Substitutions in a nanobody modelled against a 2Fe-2S ferredoxin

The target was a 2Fe-2S ferredoxin from Planctomycetota, or possibly one domain of it: MTPEERRELAAIADKLLIGHFHRHVFLCLGPTCCASEAGEAAWDALKRELKDRNLSLAAGPAACYRTKVGCLRVCKGGPVMVVYPEGTWYAGMTADRVPRFVEEHLVGGRPVEDWVFARNPL

The starting nanobody, numbered sequentially along its chain, was: DVQLVESGGGLVQAGGSLGLSCAASGTSSRPYYMGWYRQAPGKQREMVATSFNNGRIRYADSAKGRFTISRDNAKNTVYLQMNSLKPEDTAVYYCNYFAYVEKKKLEQYWGQGTQVTVSS

Computed backbone of the complex, before any changes:
Amino acid sequence: MTPEERRELAAIADKLLIGHFHRHVFLCLGPTCCASEAGEAAWDALKRELKDRNLSLAAGPAACYRTKVGCLRVCKGGPVMVVYPEGTWYAGMTADRVPRFVEEHLVGGRPVEDWVFARNPL
Amino acid sequence: DVQLVESGGGLVQAGGSLGLSCAASGTSSRPYYMGWYRQAPGKQREMVATSFNNGRIRYADSAKGRFTISRDNAKNTVYLQMNSLKPEDTAVYYCNYFAYVEKKKLEQYWGQGTQVTVSS
């Protein structure tokens, strides 16, 4: 990696608050996890809820980073979502469940226990 | 209306200690996020220590092992105990608070700052 490439990547990381956000939400949209339409609907709901609650990148250090992924290897009960660093793994995270997840877990600090199937805090 | 007031700053010799406090008024809600930041003249404001609503505490590398963030929920107050102070710790220290007060939208609040000066 050239010094120029390193500077360009560092500038991107700064804009994305990499190194500064406190939570990272991963949502599995892969075809073995859930139907494509259901996964995309859940993703759109997550984007909307984070923006509406001011938890997107504009929130700075309060931001909840979000990434859609193709596979989390669970391959059942999708959409599957995991939140780090808590390591809280959720199943069946359809679009209609996203608002409650954001309100209770991200805003309130209380995981929605009925939807949690595993934990692996890091 | 949330207001944050820092106190505890002052002049101290290198190797000494100071305790900072930040009292929040205008809310009884548990904060989403509380943090201590500092800004030295001519430099950007930087994180020192943070506390999140999931129990996670983070320290800047320069603060680890020397500074401790804590809080008293009954007094709605957050503290920063600073030990083994160095001249490079000289800065204005600000507390930072994220909370939902009047709206469903998360809002950010800053205190006015308290000066910490560490002489060699």

All structures and changes in binding reported here were computed, not measured.

1. The first candidate carried N54R in CDR2, and its predicted binding was far weaker than that of the parent sequence. The binder's Asn54 had rested against the target's Glu86, but with arginine no reliable pose emerged. A long, positive side chain may have been unwelcome near the target's Arg23.

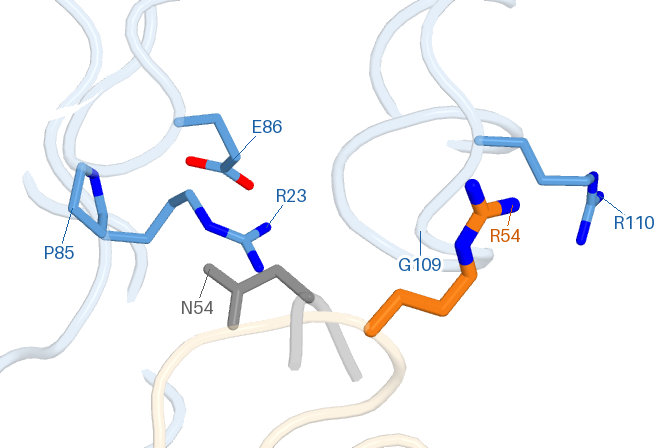
N54R near the target's Arg23, Pro85 and Glu86, with the old side chain in gray, the new one in orange and target residues in blue. Here and below, any dashes link polar atoms that lie close in one sampled model; the text counts only contacts that most of the models share.

2. Following Y33F in CDR1, the binder was predicted to bind about as strongly as before. Phenylalanine lay against the target's Pro61 as tyrosine had, suggesting that the hydroxyl contributed little. Elsewhere, the binder's Tyr32 reached the target's Leu106, while its Arg30 came close to the target's similarly charged Arg110.

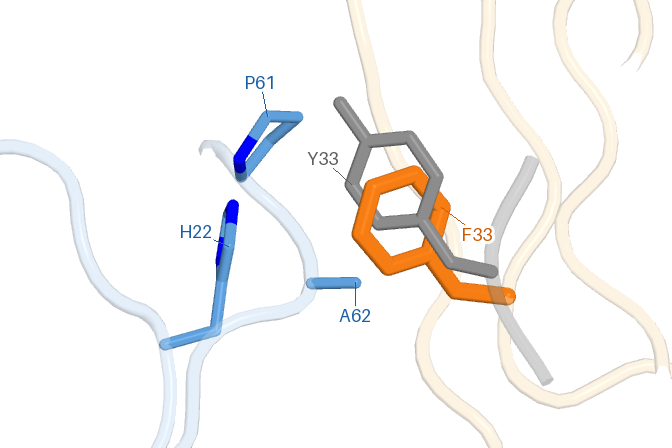
Y33F with the target's His22, Pro61 and Ala62.

3. With F52R in CDR2, the candidate likely ranked alongside the parent sequence. Arginine took over the ring's contact with the target's His22, to which the binder's Asn53 gained a hydrogen bond. The binder's Arg58 lost its bonds to the target backbone at His20 and Phe21, so gain and loss may have cancelled.

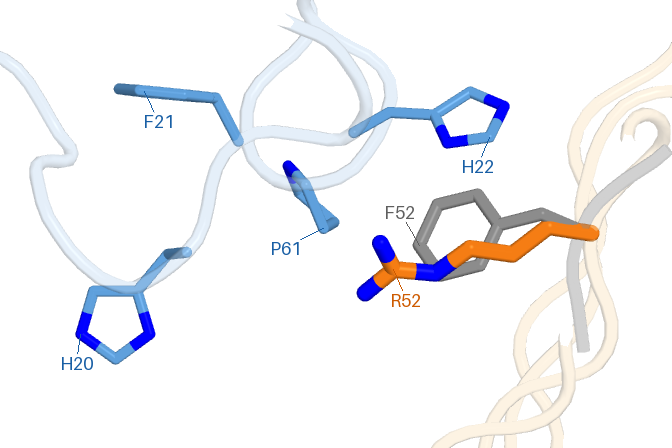
F52R with the target's His20, Phe21 and His22.

4. For the candidate combining Y32L, Y33V and N53G, computed binding was far weaker than the parent's, and no dependable pose was found. The substitutions removed the binder's Tyr32 ring from the target's His22, Leu55, Ala62 and Val107, and its Tyr33 ring from Pro61. Glycine also lacked the amide that had bonded to the target's Arg23 and backbone. No single substitution could be blamed.

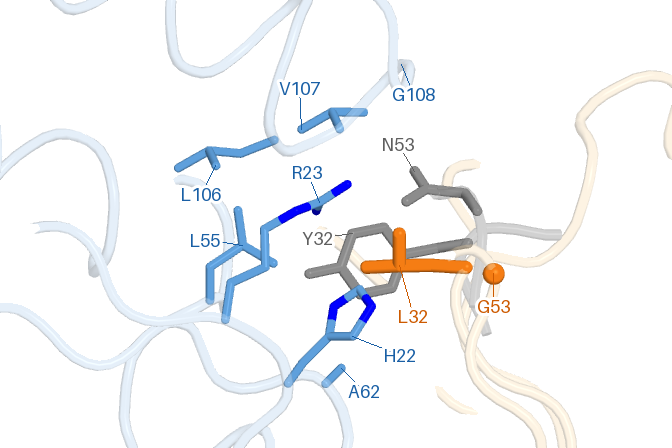
Y32L and N53G with the target's His22, Arg23, Leu55 and Val107.

5. After F52V, N53K and F98L, the binder was expected to bind much more weakly, and its placement was uncertain. The lost rings had covered the target's His22 (from position 52) and Pro61 and Ala62 (from position 98 in CDR3). Lysine may also have been repelled by the target's Arg23, although these effects were not separable.

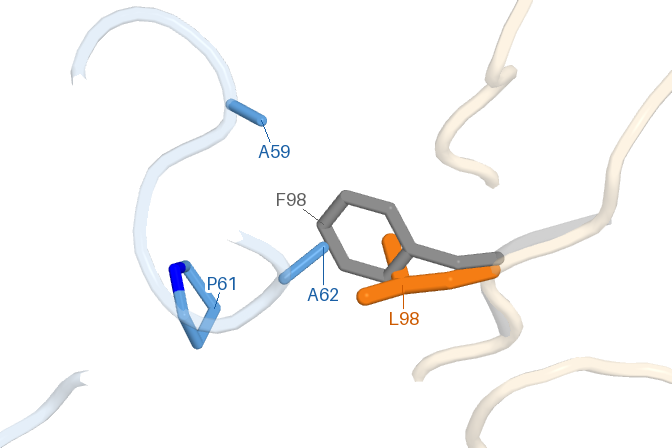
F98L, laid onto the parent's pose, with the target's Ala59, Pro61 and Ala62.

6. L106E in CDR3 likely placed the candidate far below the parent sequence, with no trustworthy pose. The binder's Leu106 had hydrogen-bonded to the target's Asn54 through its backbone, which glutamate also possesses, so that contact did not explain the result. The added charge may have disturbed the loop or its approach to the target.

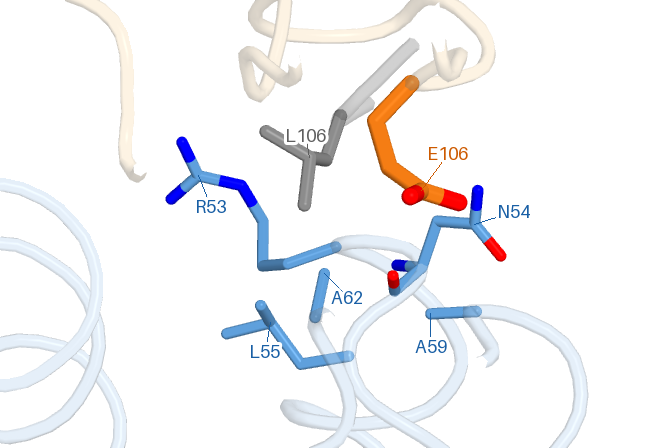
L106E, laid onto the parent's pose, with the target's Arg53, Asn54 and Leu55.

7. The N54Y candidate had predicted binding on par with the parent's. Whereas asparagine had touched only the target's Glu86, tyrosine also spread over His22, Arg23 and Pro85 and hydrogen-bonded to His22. However, the binder's Asn53 lost its bond to Arg23, perhaps offsetting the broader contact. The parent sequence remained the starting design.

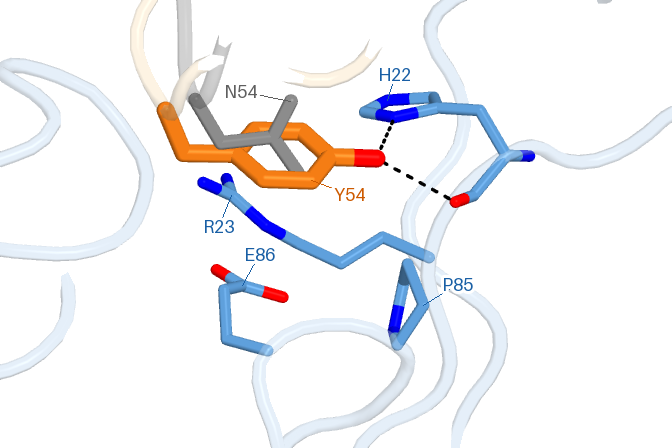
N54Y with the target's His22, Arg23, Pro85 and Glu86.

8. Following Y100F in CDR3, the binder was predicted to bind more strongly. Tyrosine had touched the target's Val107 and hydrogen-bonded to the backbone of its Arg53. Phenylalanine gave up that bond but packed against Arg53, Leu55 and Val107, suggesting that a wholly nonpolar ring settled better into this largely hydrophobic patch. The binder's Lys105 also gained a bond to the target's Asp52 backbone. This candidate became the parent sequence.

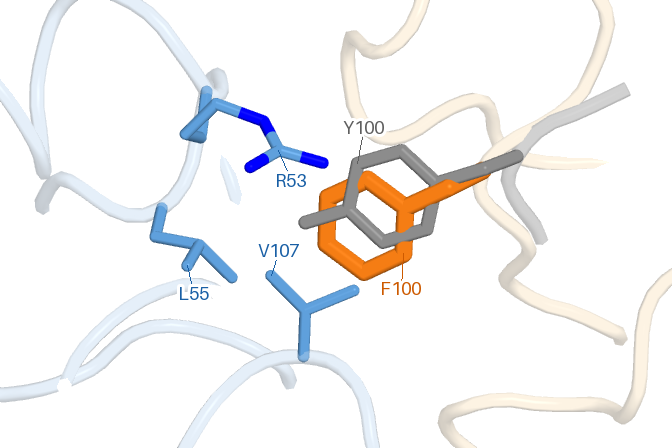
Y100F with the target's Arg53, Leu55 and Val107.

9. With F98W, the candidate likely ranked level with the new parent. Tryptophan kept the contact with the target's Ala62 and extended to Ala59. The site apparently had room for a larger ring without rewarding it, and phenylalanine was retained.

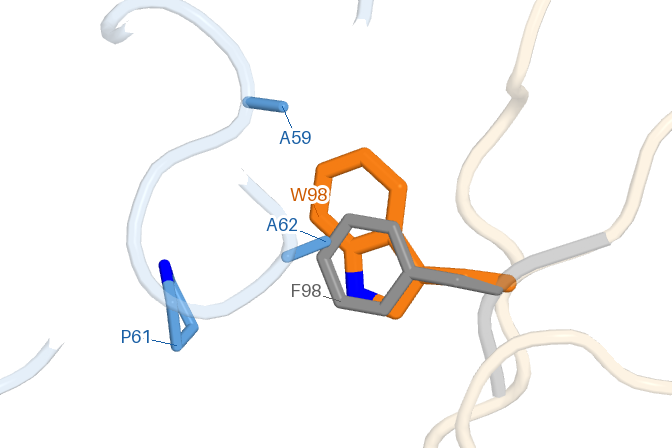
F98W with the target's Ala59, Pro61 and Ala62.

10. The next candidate combined Y33L, N53D and N54T, and its modelled binding was stronger than the parent's. On the binder, Leu33 met the target's Pro61 and Ala62, where tyrosine had met His22 and Pro61. Asp53 gave up asparagine's bonds to the target backbone at Leu106 and Val107, but bonded to His22 and turned the hydrogen bond with Arg23 into a salt bridge. Thr54 only grazed the target, losing a bond to Glu86. The charge pairing plausibly helped, but no substitution was isolated, and all three were carried forward.

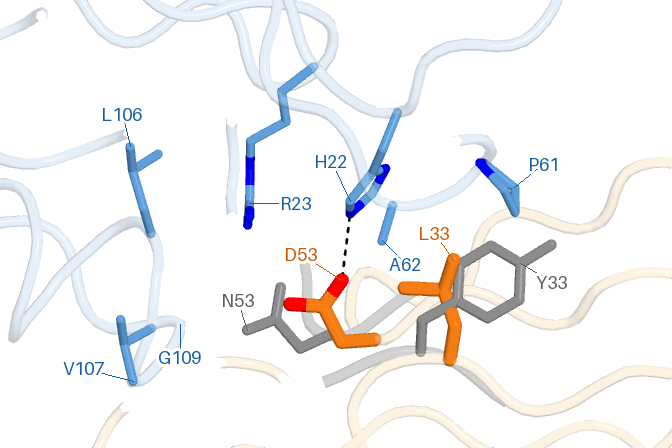
N53D and Y33L with the target's His22, Arg23, Pro61 and Ala62.

11. After L33F, the binder was expected to bind far more weakly. Phenylalanine still touched the target's Pro61 but not Ala62, and the binder's Phe98 lost contact with Pro61. Although phenylalanine had matched tyrosine in the starting design, leucine apparently fitted this parent better than a rigid ring. These modest contact changes did not fully explain so large a drop.

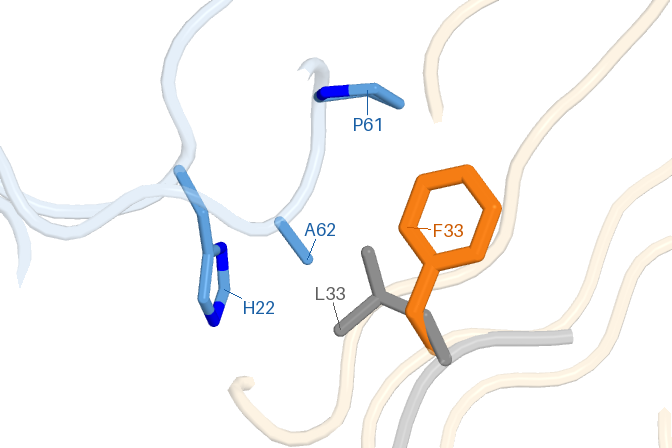
L33F with the target's His22, Pro61 and Ala62.

12. With R30T, T54S and K104R, the candidate likely fell far below the parent sequence. Position 30 lost its faint contact with the target's Gly108 and Gly109, serine at 54 only brushed His22, and arginine at 104 preserved the backbone bond to the target's Arg53. Such small differences left the outcome unexplained.

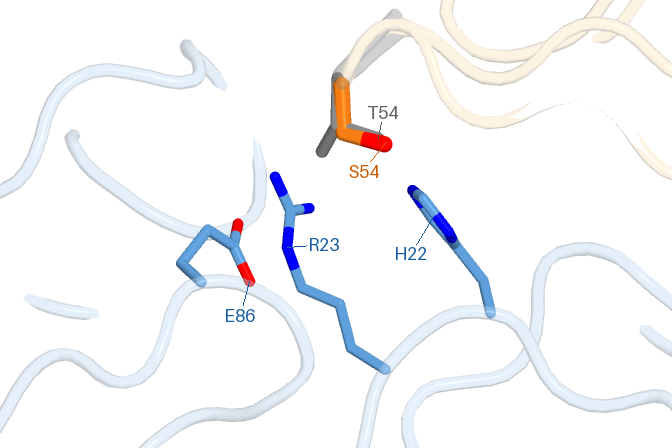
T54S with the target's His22, Arg23 and Glu86.

13. For the D53L candidate, predicted binding was weaker than the parent's. Leucine could form neither the salt bridge with the target's Arg23 nor the hydrogen bond to His22, and it scarcely reached Arg23. The binder's Tyr32 also slipped off His22. New packing by its Phe52, Arg58 and Lys105 apparently did not compensate, which supported a role for the carboxylate.

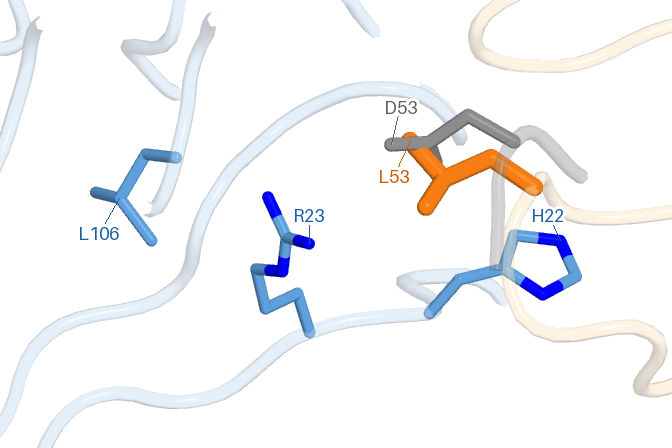
D53L with the target's His22, Arg23 and Leu106.

14. Following F52V, this time alone, the binder was computed to bind more weakly. Valine still touched the target's His22, and the binder's Arg58 moved against it, but Asp53 of the binder lost its bond to that histidine. Since arginine had been tolerated at position 52 earlier, length or a flat end group may have mattered more than aromaticity.

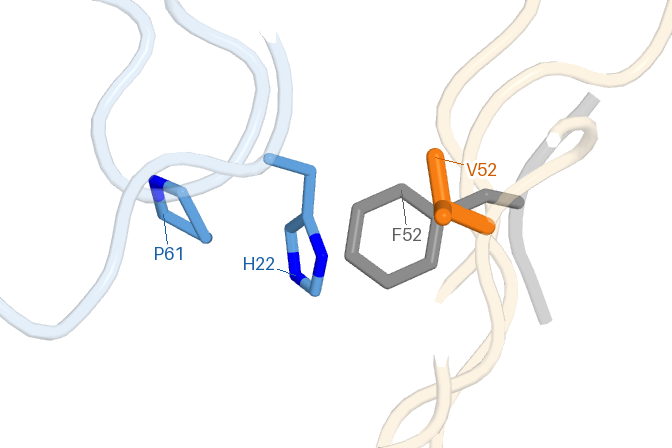
F52V with the target's His22 and Pro61.

15. K105R in CDR3 likely left the candidate alongside the parent sequence. Like lysine, arginine bonded to the target's Asp52 backbone and lay against its Asn54, and it added a hydrogen bond to the latter. An exposed bond competes with water, which may explain the lack of gain. Lysine was kept.

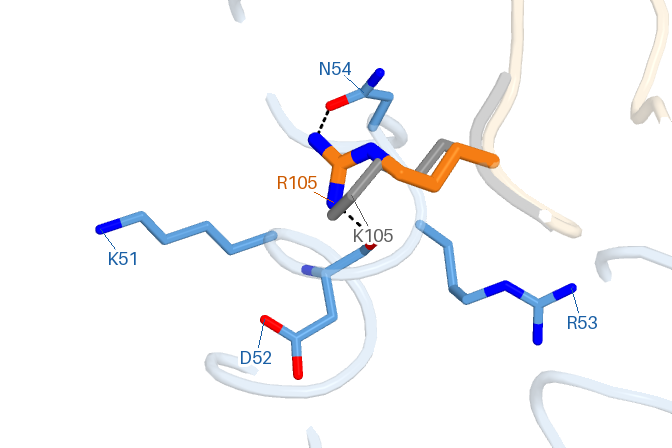
K105R with the target's Asp52, Arg53 and Asn54.

16. The candidate bearing Y32I, F52T and T54K had far weaker predicted binding than the parent. Of tyrosine's contacts with the target's His22, Arg23, Leu55, Ala62 and Leu106, isoleucine kept only Ala62. Threonine at 52 stayed on His22, while lysine at 54 merely skimmed Gly109. The binder's Asp53, though unchanged, lost both its salt bridge and its hydrogen bond, suggesting that it depended on its neighbours.

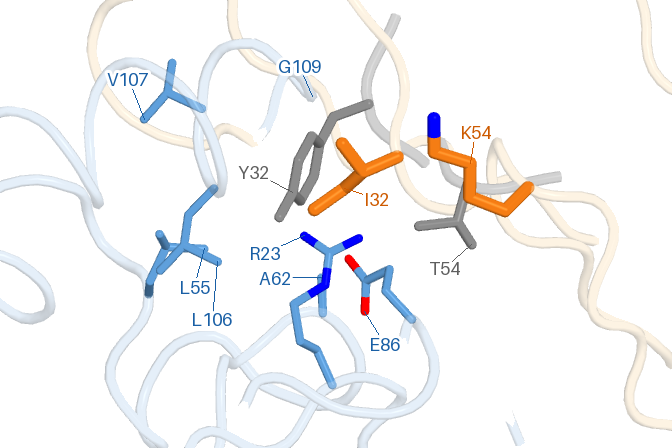
Y32I and T54K with the target's Arg23, Leu55, Ala62 and Gly109.

17. After Y32H, the binder was predicted to bind more weakly. Tyrosine had packed against the target's His22, Leu55 and Ala62 while hydrogen-bonding to Arg23 and the Leu106 backbone. Histidine made only glancing contacts, probably because the smaller, more polar ring could not both fill the site and reach those partners.

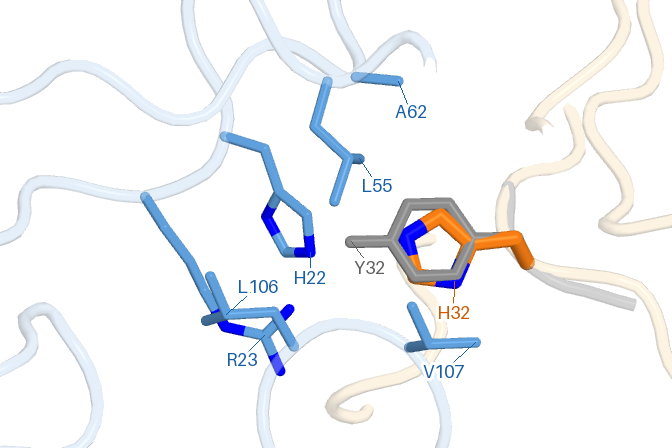
Y32H with the target's His22, Arg23, Leu55 and Leu106.

The best design was therefore candidate 10, carrying Y33L, N53D, N54T and Y100F. It had a confidently modelled interface and was predicted to bind far better than the starting nanobody. Its sequence was: DVQLVESGGGLVQAGGSLGLSCAASGTSSRPYLMGWYRQAPGKQREMVATSFDTGRIRYADSAKGRFTISRDNAKNTVYLQMNSLKPEDTAVYYCNYFAFVEKKKLEQYWGQGTQVTVSS

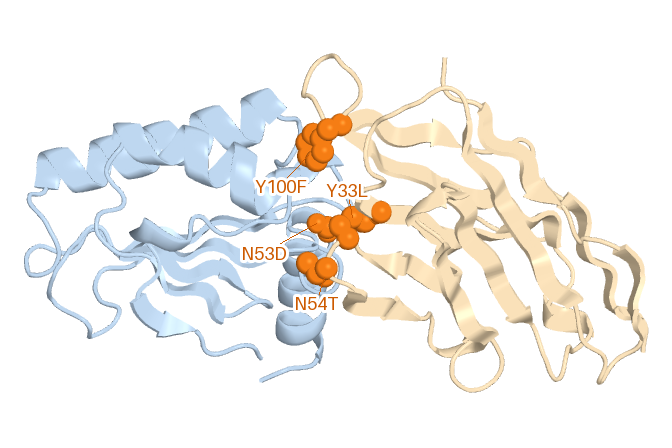
The final complex, with the target in pale blue, the binder in pale orange and side chains differing from the start as orange spheres.

The predictions favored a binder that engaged the target's His22 and Arg23 with polar groups and covered the neighbouring hydrophobic surface. At binder position 32 they favored tyrosine, which did both, and at 53 aspartate, which paired with Arg23. Position 52 suited a large side chain against His22. Leucine at 33 and an aromatic ring at 98 covered the target's Pro61 and Ala62, while phenylalanine at 100 suited Leu55 and Val107. At the edges, the binder's Arg58 held the target backbone at His20 and Phe21, and its residues 104 to 106 bonded along the target's Asp52 to Asn54, with either lysine or arginine serving at 105.

The predictions disfavored smaller residues at binder positions 32 and 52, leucine at 53, glutamate at 106, and phenylalanine at 33 in the final setting. Arginine at 54 was also disfavored, and lysine at 53 or 54 appeared only in poorly ranked combinations, so positive charge at these two positions, near the target's Arg23, seemed best avoided.